The starting design was a 78-residue minibinder that lay with its second and third helices against an ABM domain-containing protein from Actinomycetes.

Target sequence: MLLRIRVAEGQEERFEELWRAHSETVRSFTDNHGQQLLRTRGERGSYTVLTDWTDEPSFRAFERSPEQQAYLRELWAIRSGGEMQLLDLVHTLSPATPAEA

Starting design: STRREREKRRALRELAAKLAPVLRDFRRGPSRAALERALDRVFELYYDFVDENPRFAGAGATLAADAARALFLVYRAQ

Modelled complex:
Amino acid sequence: MLLRIRVAEGQEERFEELWRAHSETVRSFTDNHGQQLLRTRGERGSYTVLTDWTDEPSFRAFERSPEQQAYLRELWAIRSGGEMQLLDLVHTLSPATPAEA
Amino acid sequence: STRREREKRRALRELAAKLAPVLRDFRRGPSRAALERALDRVFELYYDFVDENPRFAGAGATLAADAARALFLVYRAQ
Repeated sequence: MLLRIRVAEGQEERFEELWRAHSETVRSFTDNHGQQLLRTRGERGSYTVLTDWTDEPSFRAFERSPEQQAYLRELWAIRSGGEMQLLDLVHTLSPATPAEA
Repeated sequence: STRREREKRRALRELAAKLAPVLRDFRRGPSRAALERALDRVFELYYDFVDENPRFAGAGATLAADAARALFLVYRAQ
């Protein structure tokens, strides 16, 4: 899942704290395989959230959870815009193998 | 200008039409209890939309989030 989020002016620190606190709850869902919060360089209040899930049904089950709904109620109070996409992972490449010392 | 685009616009227009009375009714009596009921309704309408239009779920999520933000803006103006 890729989520672009814009937050209202002055809410940037609040959003980052809210997301970090909620990430522990997201981590407890066994179908979650990773989370990243990125801030757009040079653009205040613009973020990208990446979360990795087993499949769409597992993401939808999480999305309907009381924990996620409680978080979204808080997020919606400070969000000024955004959009969400579900993406398929096509390739993952490991970094080059380090040379033996 | 495709069939898919026309279907998307129609589905989103229908969701917007269901969300509009939620906001209208909330404006008549904004309270914490009314806000919670309105947000429950937004979740319900979003989940119904996703069930009926899974390929447009992202656009539905945006529309639902915008409606919820409007509810919060009305509530904060109290």

Binder helix 2 ran along the target's helical surface from Arg60 to Trp76, while helix 3 met Trp76 and the loop and strand that follow it. All structures and effects on binding described here are a prediction model's presumably reasonable guesses, and none was measured. Each design was built from the best one so far, the incumbent, and compared with it.

## Design 1: F43M+F72M

Methionine replaced two binder rings: Phe43 in helix 2, which touched target Gln69, Leu72, Arg73 and Trp76, and Phe72 in helix 3, which touched target Arg73, Trp76 and Ala77. The pair was predicted to be deleterious. No reliable bound arrangement emerged, so contacts could not explain the result or assign it to either change.

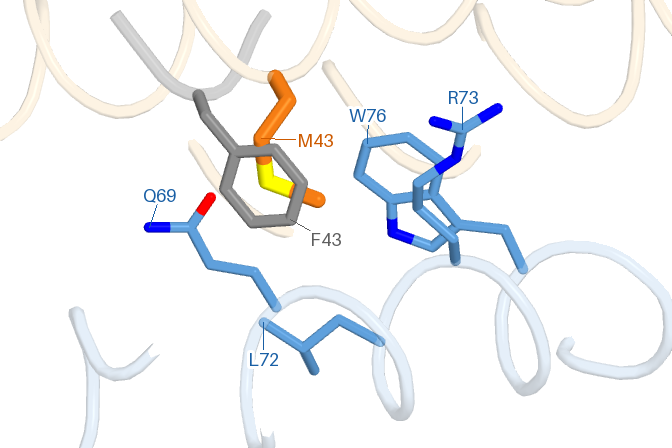
F43M beside target Gln69, Leu72, Arg73 and Trp76, with the old side chain gray, the new one orange and target residues blue. These views use one predicted model apiece and draw its polar contacts as dashes; the description keeps to bonds found in a majority of the models.

## Design 2: Y47F

Tyr47 in binder helix 2 lay against target Arg64 and Gln69, hydrogen bonding to the latter and to the Glu63 backbone. Removing its hydroxyl was predicted to be strongly beneficial, and this design became the incumbent. Phe47 contacted all three residues without those bonds, suggesting that the hydroxyl had not repaid the cost of shedding its water.

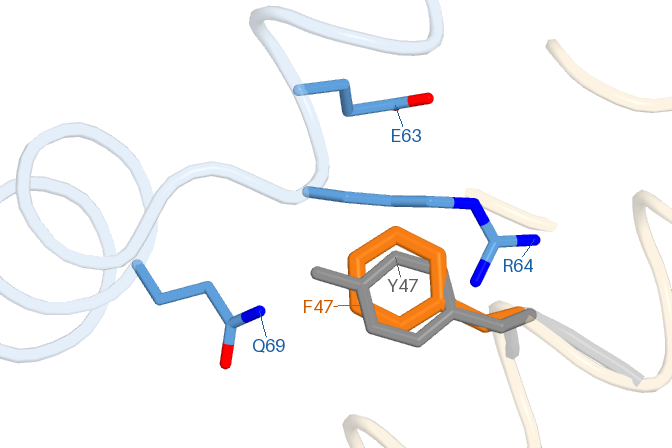
Y47F with target Glu63, Arg64 and Gln69.

## Design 3: G58Y

Gly58 in binder helix 3 only grazed target Met84, a strand residue. Tyrosine here was predicted to be deleterious. The ring did rest on Met84, so the added contact may have been outweighed by crowding or by losing glycine's backbone freedom.

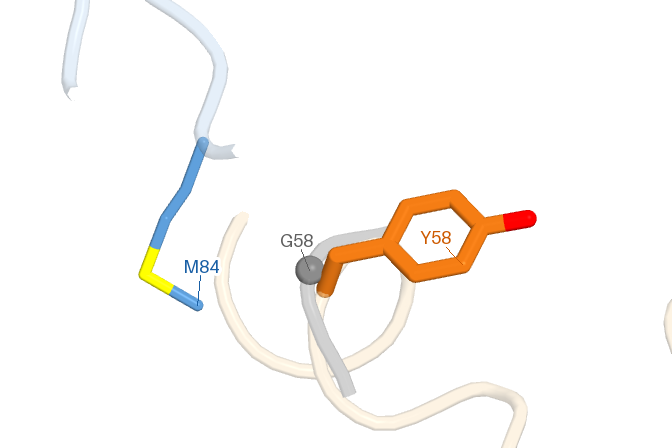
G58Y next to target Met84.

## Design 4: A68G+F72H

In binder helix 3, Ala68 touched target Trp76, and Phe72 touched Trp76 and Ala77. Together the changes were predicted to be beneficial, and both were carried forward. Gly68 hardly reached Trp76, while His72 kept the ring contacts and hydrogen bonded to the target's Arg73 backbone. Binder Arg76 lost its packing against Ala77. Either the new bond or extra room beside Trp76 could have helped.

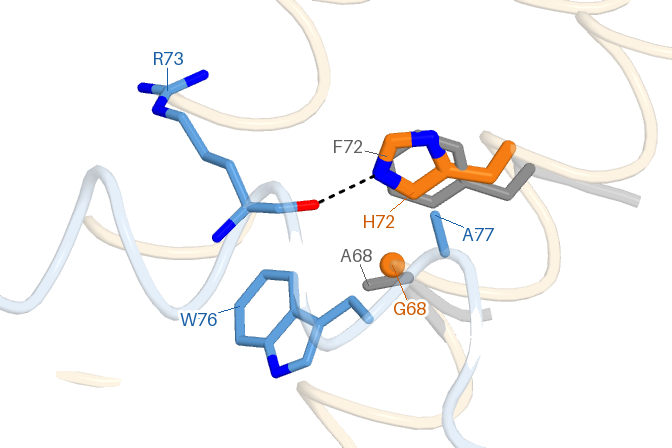
A68G+F72H with target Arg73, Trp76 and Ala77.

## Design 5: L39G

Leu39 in binder helix 2 leaned on target Arg73 and Trp76. Cutting it back to glycine was predicted to be deleterious. Those contacts nearly vanished, binder Ala65 left Trp76, and His72 lost its hydrogen bond. New backbone-mediated bonds involving binder Glu36 and Arg69 apparently could not compensate, and glycine may also have loosened the helix.

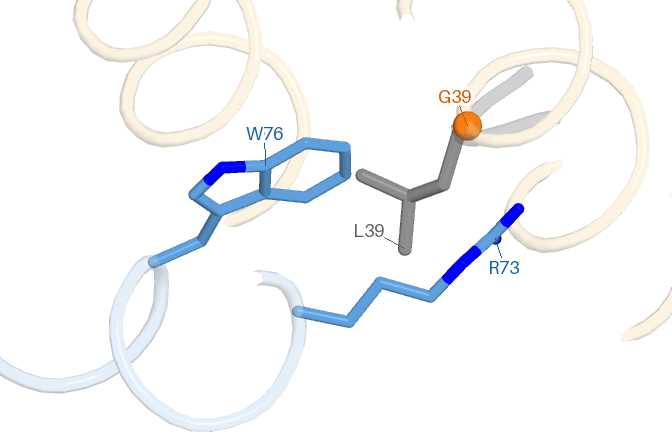
L39G beside target Arg73 and Trp76.

## Design 6: A61I+A64F

Two alanines in binder helix 3 were enlarged: Ala61, which brushed target Met84, and Ala64, which brushed target Trp76. The predicted effect was strongly deleterious. Ile61 met Met84, and Phe64 reached target Leu72 and Trp76, so the contacts alone did not explain it. Perhaps the combined bulk kept the helices from seating comfortably.

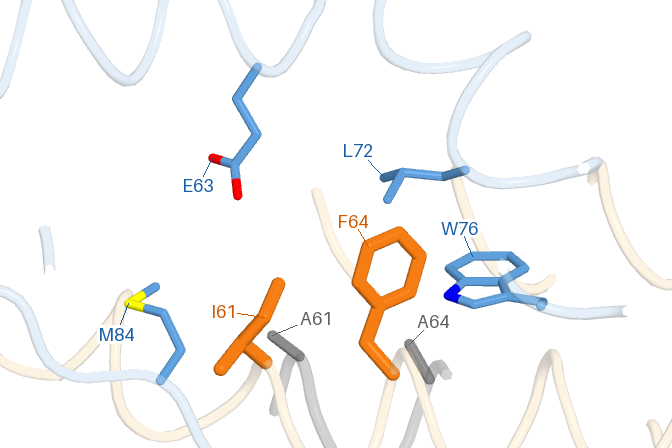
A61I+A64F among target Glu63, Leu72, Trp76 and Met84.

## Design 7: F43M+G58F

Binder Phe43 sat among target Gln69, Leu72, Arg73 and Trp76, whereas Gly58 scarcely met Met84. Changing both was predicted to be deleterious. Met43 lost Leu72, while Phe58 spread over target Met84, Gln85 and Leu86. Binder Val50 and Ala65 also came away from target Arg60 and Trp76, respectively. That suggested a shifted fit, for which either change could have been responsible.

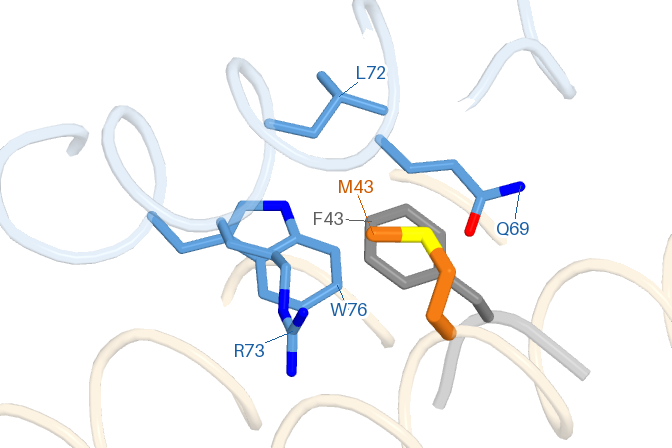
F43M with target Gln69, Leu72, Arg73 and Trp76.

## Design 8: D40E+A65M

Asp40 in binder helix 2 formed a salt bridge with target Arg73, and Ala65 in helix 3 tucked against target Trp76 and Arg79. Lengthening both was predicted to be highly deleterious. Glu40 lost the bridge, Met65 kept alanine's partners, and binder Glu36 gained a backbone hydrogen bond to Arg73. Keeping a charge need not preserve a salt bridge's geometry, though crowding by methionine was also a possible cause.

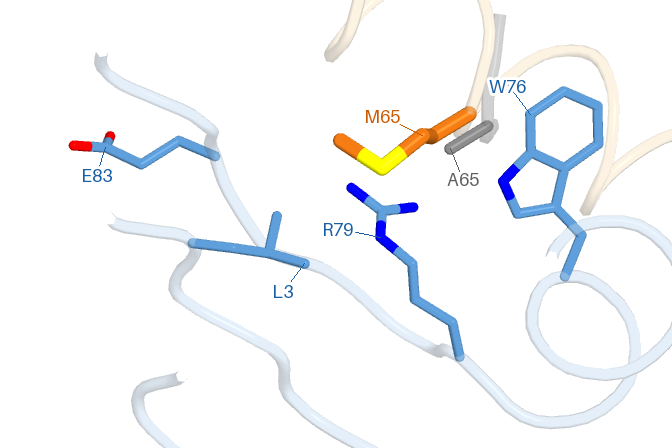
A65M among target Leu3, Trp76, Arg79 and Glu83.

## Design 9: Y46E

Tyr46 in binder helix 2 rested on target Glu63 and hydrogen bonded to it. Glutamate was predicted to be deleterious. It brought two negative charges together, and binder Phe47 lost its own contact with Glu63, making repulsion the likely cause.

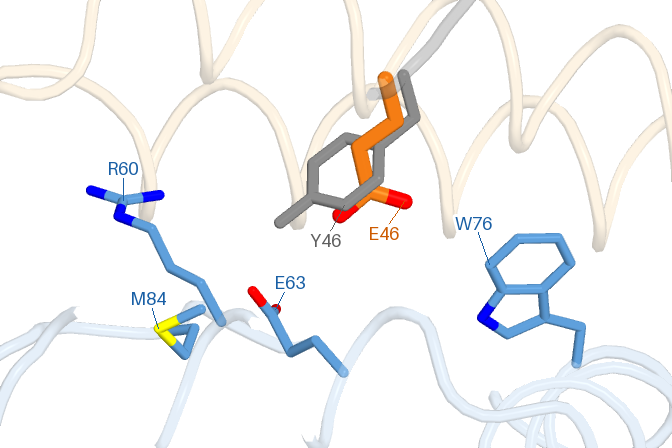
Y46E with target Arg60, Glu63, Trp76 and Met84.

## Design 10: G58K

Lysine replaced binder Gly58, which had only glancing contact with target Met84. This change was predicted to be strongly deleterious. Lys58 lay against Met84, but binder Val50 lost target Arg60. As with the aromatic replacements, a large side chain here seemed to cost more than its contacts returned.

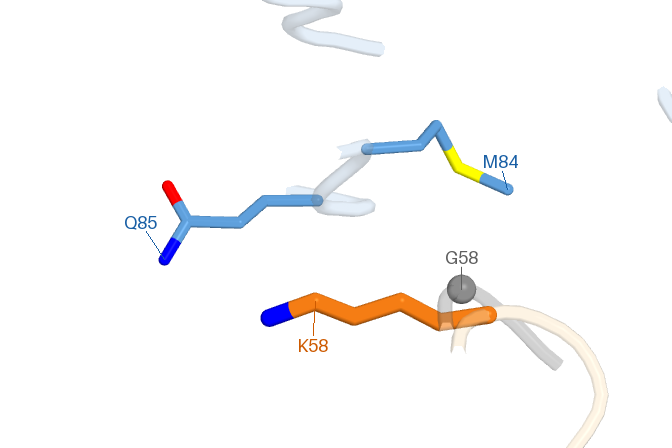
G58K beside target Met84 and Gln85.

## Design 11: H72T

Binder His72 bonded to the target's Arg73 backbone and touched Trp76 and Ala77. A threonine in its place was predicted to be deleterious. Only the Ala77 contact survived, probably because the short, branched side chain lacked a ring's reach. Elsewhere, binder Arg69 gained contact with target Ser80, and binder Arg76 approached the like-charged target Arg14.

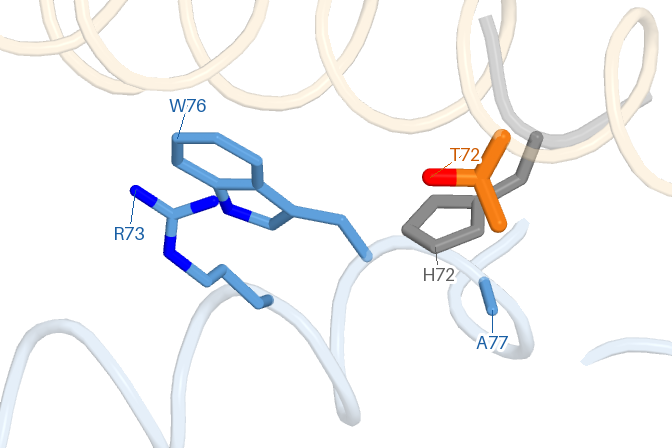
H72T with target Arg73, Trp76 and Ala77.

## Design 12: F43G

This change removed the binder ring that spanned target Gln69, Leu72, Arg73 and Trp76. It was predicted to be severely deleterious. Gly43 retained only a trace of contact with Trp76, presumably leaving a hollow in the middle of the interface.

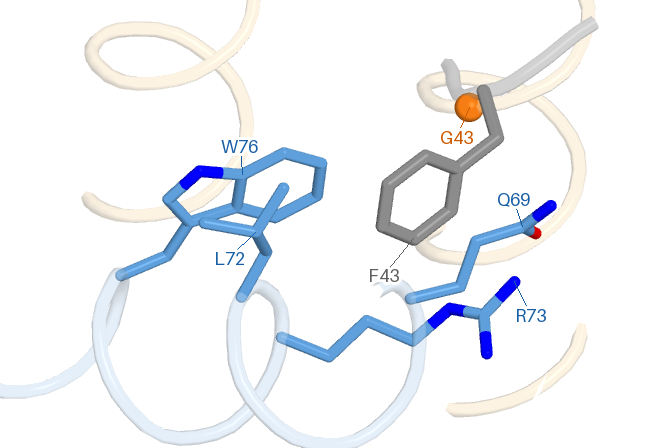
F43G facing target Gln69, Leu72, Arg73 and Trp76.

## Design 13: R69Q

In the incumbent, Arg69 of helix 3 hydrogen bonded to the backbone of target Ala77 and Arg79. Glutamine was predicted to be beneficial and was kept. Binder Gln69 nestled against target Arg79 and Ser80, bonding to Arg79 and to the backbone of Ser80 and Gly81. Binder Thr62 also gained contact with target Glu83 and a bond to the Met84 backbone. The shorter amide, able to both donate and accept hydrogen bonds, probably let helix 3 settle along the strand.

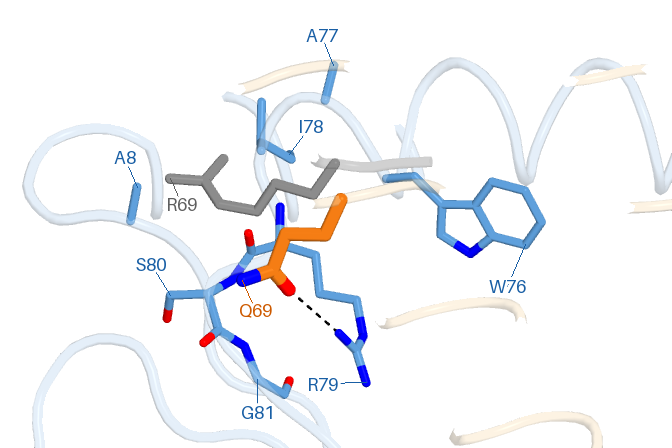
R69Q alongside target Trp76, Ala77, Arg79, Ser80 and Gly81.

## Design 14: F43Y

A hydroxyl was added to binder Phe43, still surrounded by target Gln69, Leu72, Arg73 and Trp76. The addition was predicted to be deleterious. Tyr43 kept every partner and bonded to the target's Gln69 backbone, so lost contacts were not the explanation. Burying a polar group may have cost more than the bond supplied.

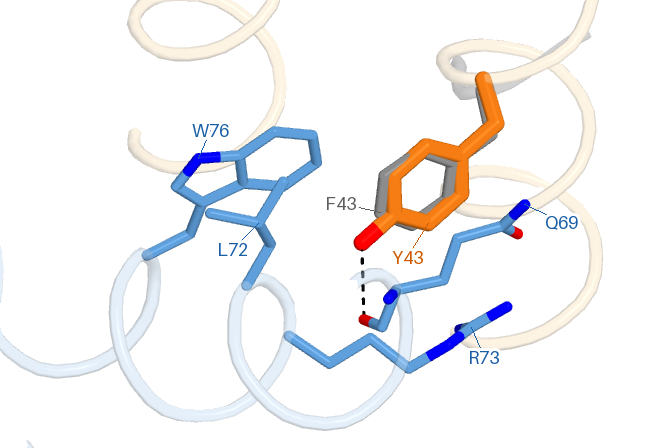
F43Y among target Gln69, Leu72, Arg73 and Trp76.

## Design 15: Y46Q

Glutamine replaced binder Tyr46, which both touched and hydrogen bonded to target Glu63. The swap was predicted to be neutral, and the incumbent stayed. Gln46 kept the bond without the packing. Read alongside Y46E, this suggested that an uncharged hydrogen bond donor mattered more here than a ring.

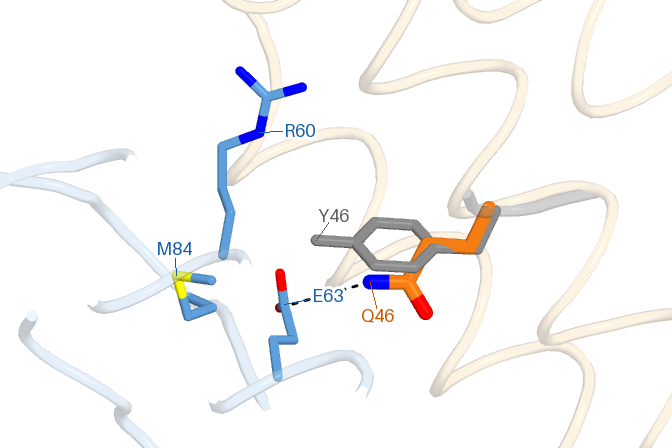
Y46Q with target Arg60, Glu63 and Met84.

## Design 16: H72F

Binder His72, bonded to the target's Arg73 backbone and resting on Trp76 and Ala77, was returned to phenylalanine. The predicted effect was neutral, so histidine remained. Phe72 touched all three without the bond, implying that either ring would serve. It also hinted that A68G had contributed to design 4, although the background now included R69Q.

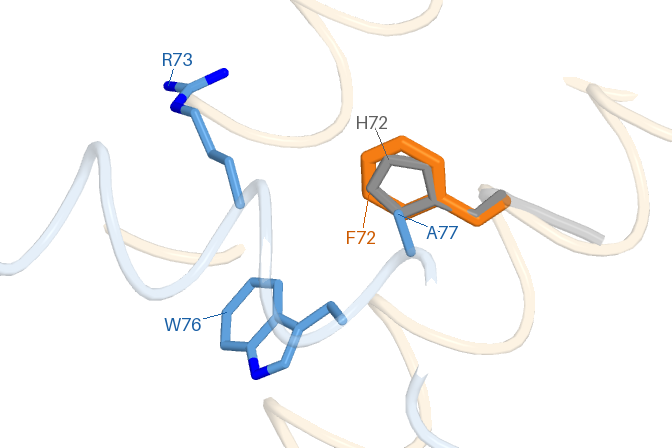
H72F beside target Arg73, Trp76 and Ala77.

## Design 17: V42D+V50D

In binder helix 2, Val42 touched target Trp76 and Val50 touched target Arg60. Turning both into aspartate was predicted to be strongly deleterious. The complex could not be placed with confidence, leaving no new contacts to interpret. Burying charge and weakening the helix were both plausible causes.

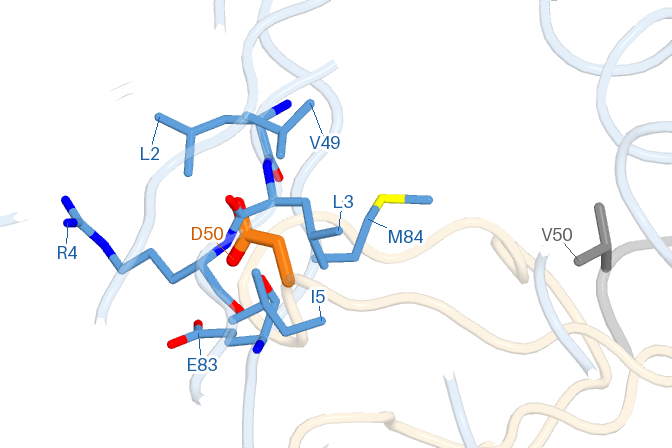
V50D laid onto the earlier design's pose, with target residues including Leu3, Arg4, Glu83 and Met84.

## What the predictions favored

The best overall was design 13, carrying Y47F+A68G+R69Q+F72H. Relative to the start, this combination was predicted to be strongly beneficial, and its interface was modelled with confidence.

Final design: STRREREKRRALRELAAKLAPVLRDFRRGPSRAALERALDRVFELYFDFVDENPRFAGAGATLAADAGQALHLVYRAQ

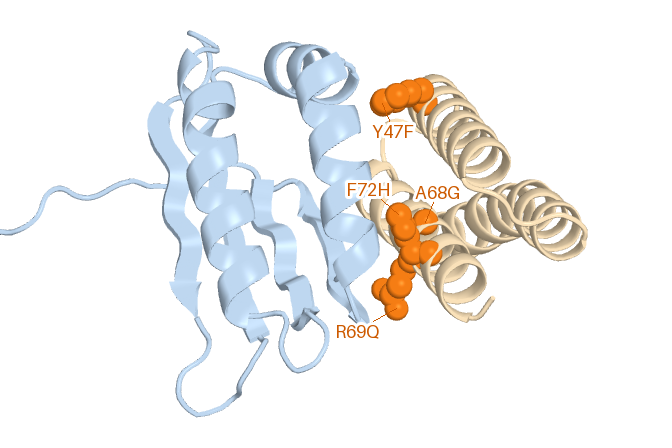
The final complex, with the target pale blue, the binder pale orange and side chains that differ from the start as orange spheres.

The predictions favored a nonpolar binder patch of Leu39, Val42 and Phe43 around target Trp76, with phenylalanine preferred at 43 and also at 47. Binder Glu36 and Asp40 paired with target Arg73, Asp51 with Arg64, and Asp66 with Arg79, though none of these acids was changed alone. Binder position 72 suited a histidine or phenylalanine ring, 46 an uncharged donor for target Glu63, and 69 a glutamine for the target's loop and strand backbone.

They disfavored glycine at binder positions 39 and 43, negative charge at 46, and large residues at 58. Paired changes also cautioned against acids at 42 and 50, or extra bulk at 61, 64 and 65. On this face of helix 3, small side chains fared better than larger ones, even when the larger ones touched more of the target.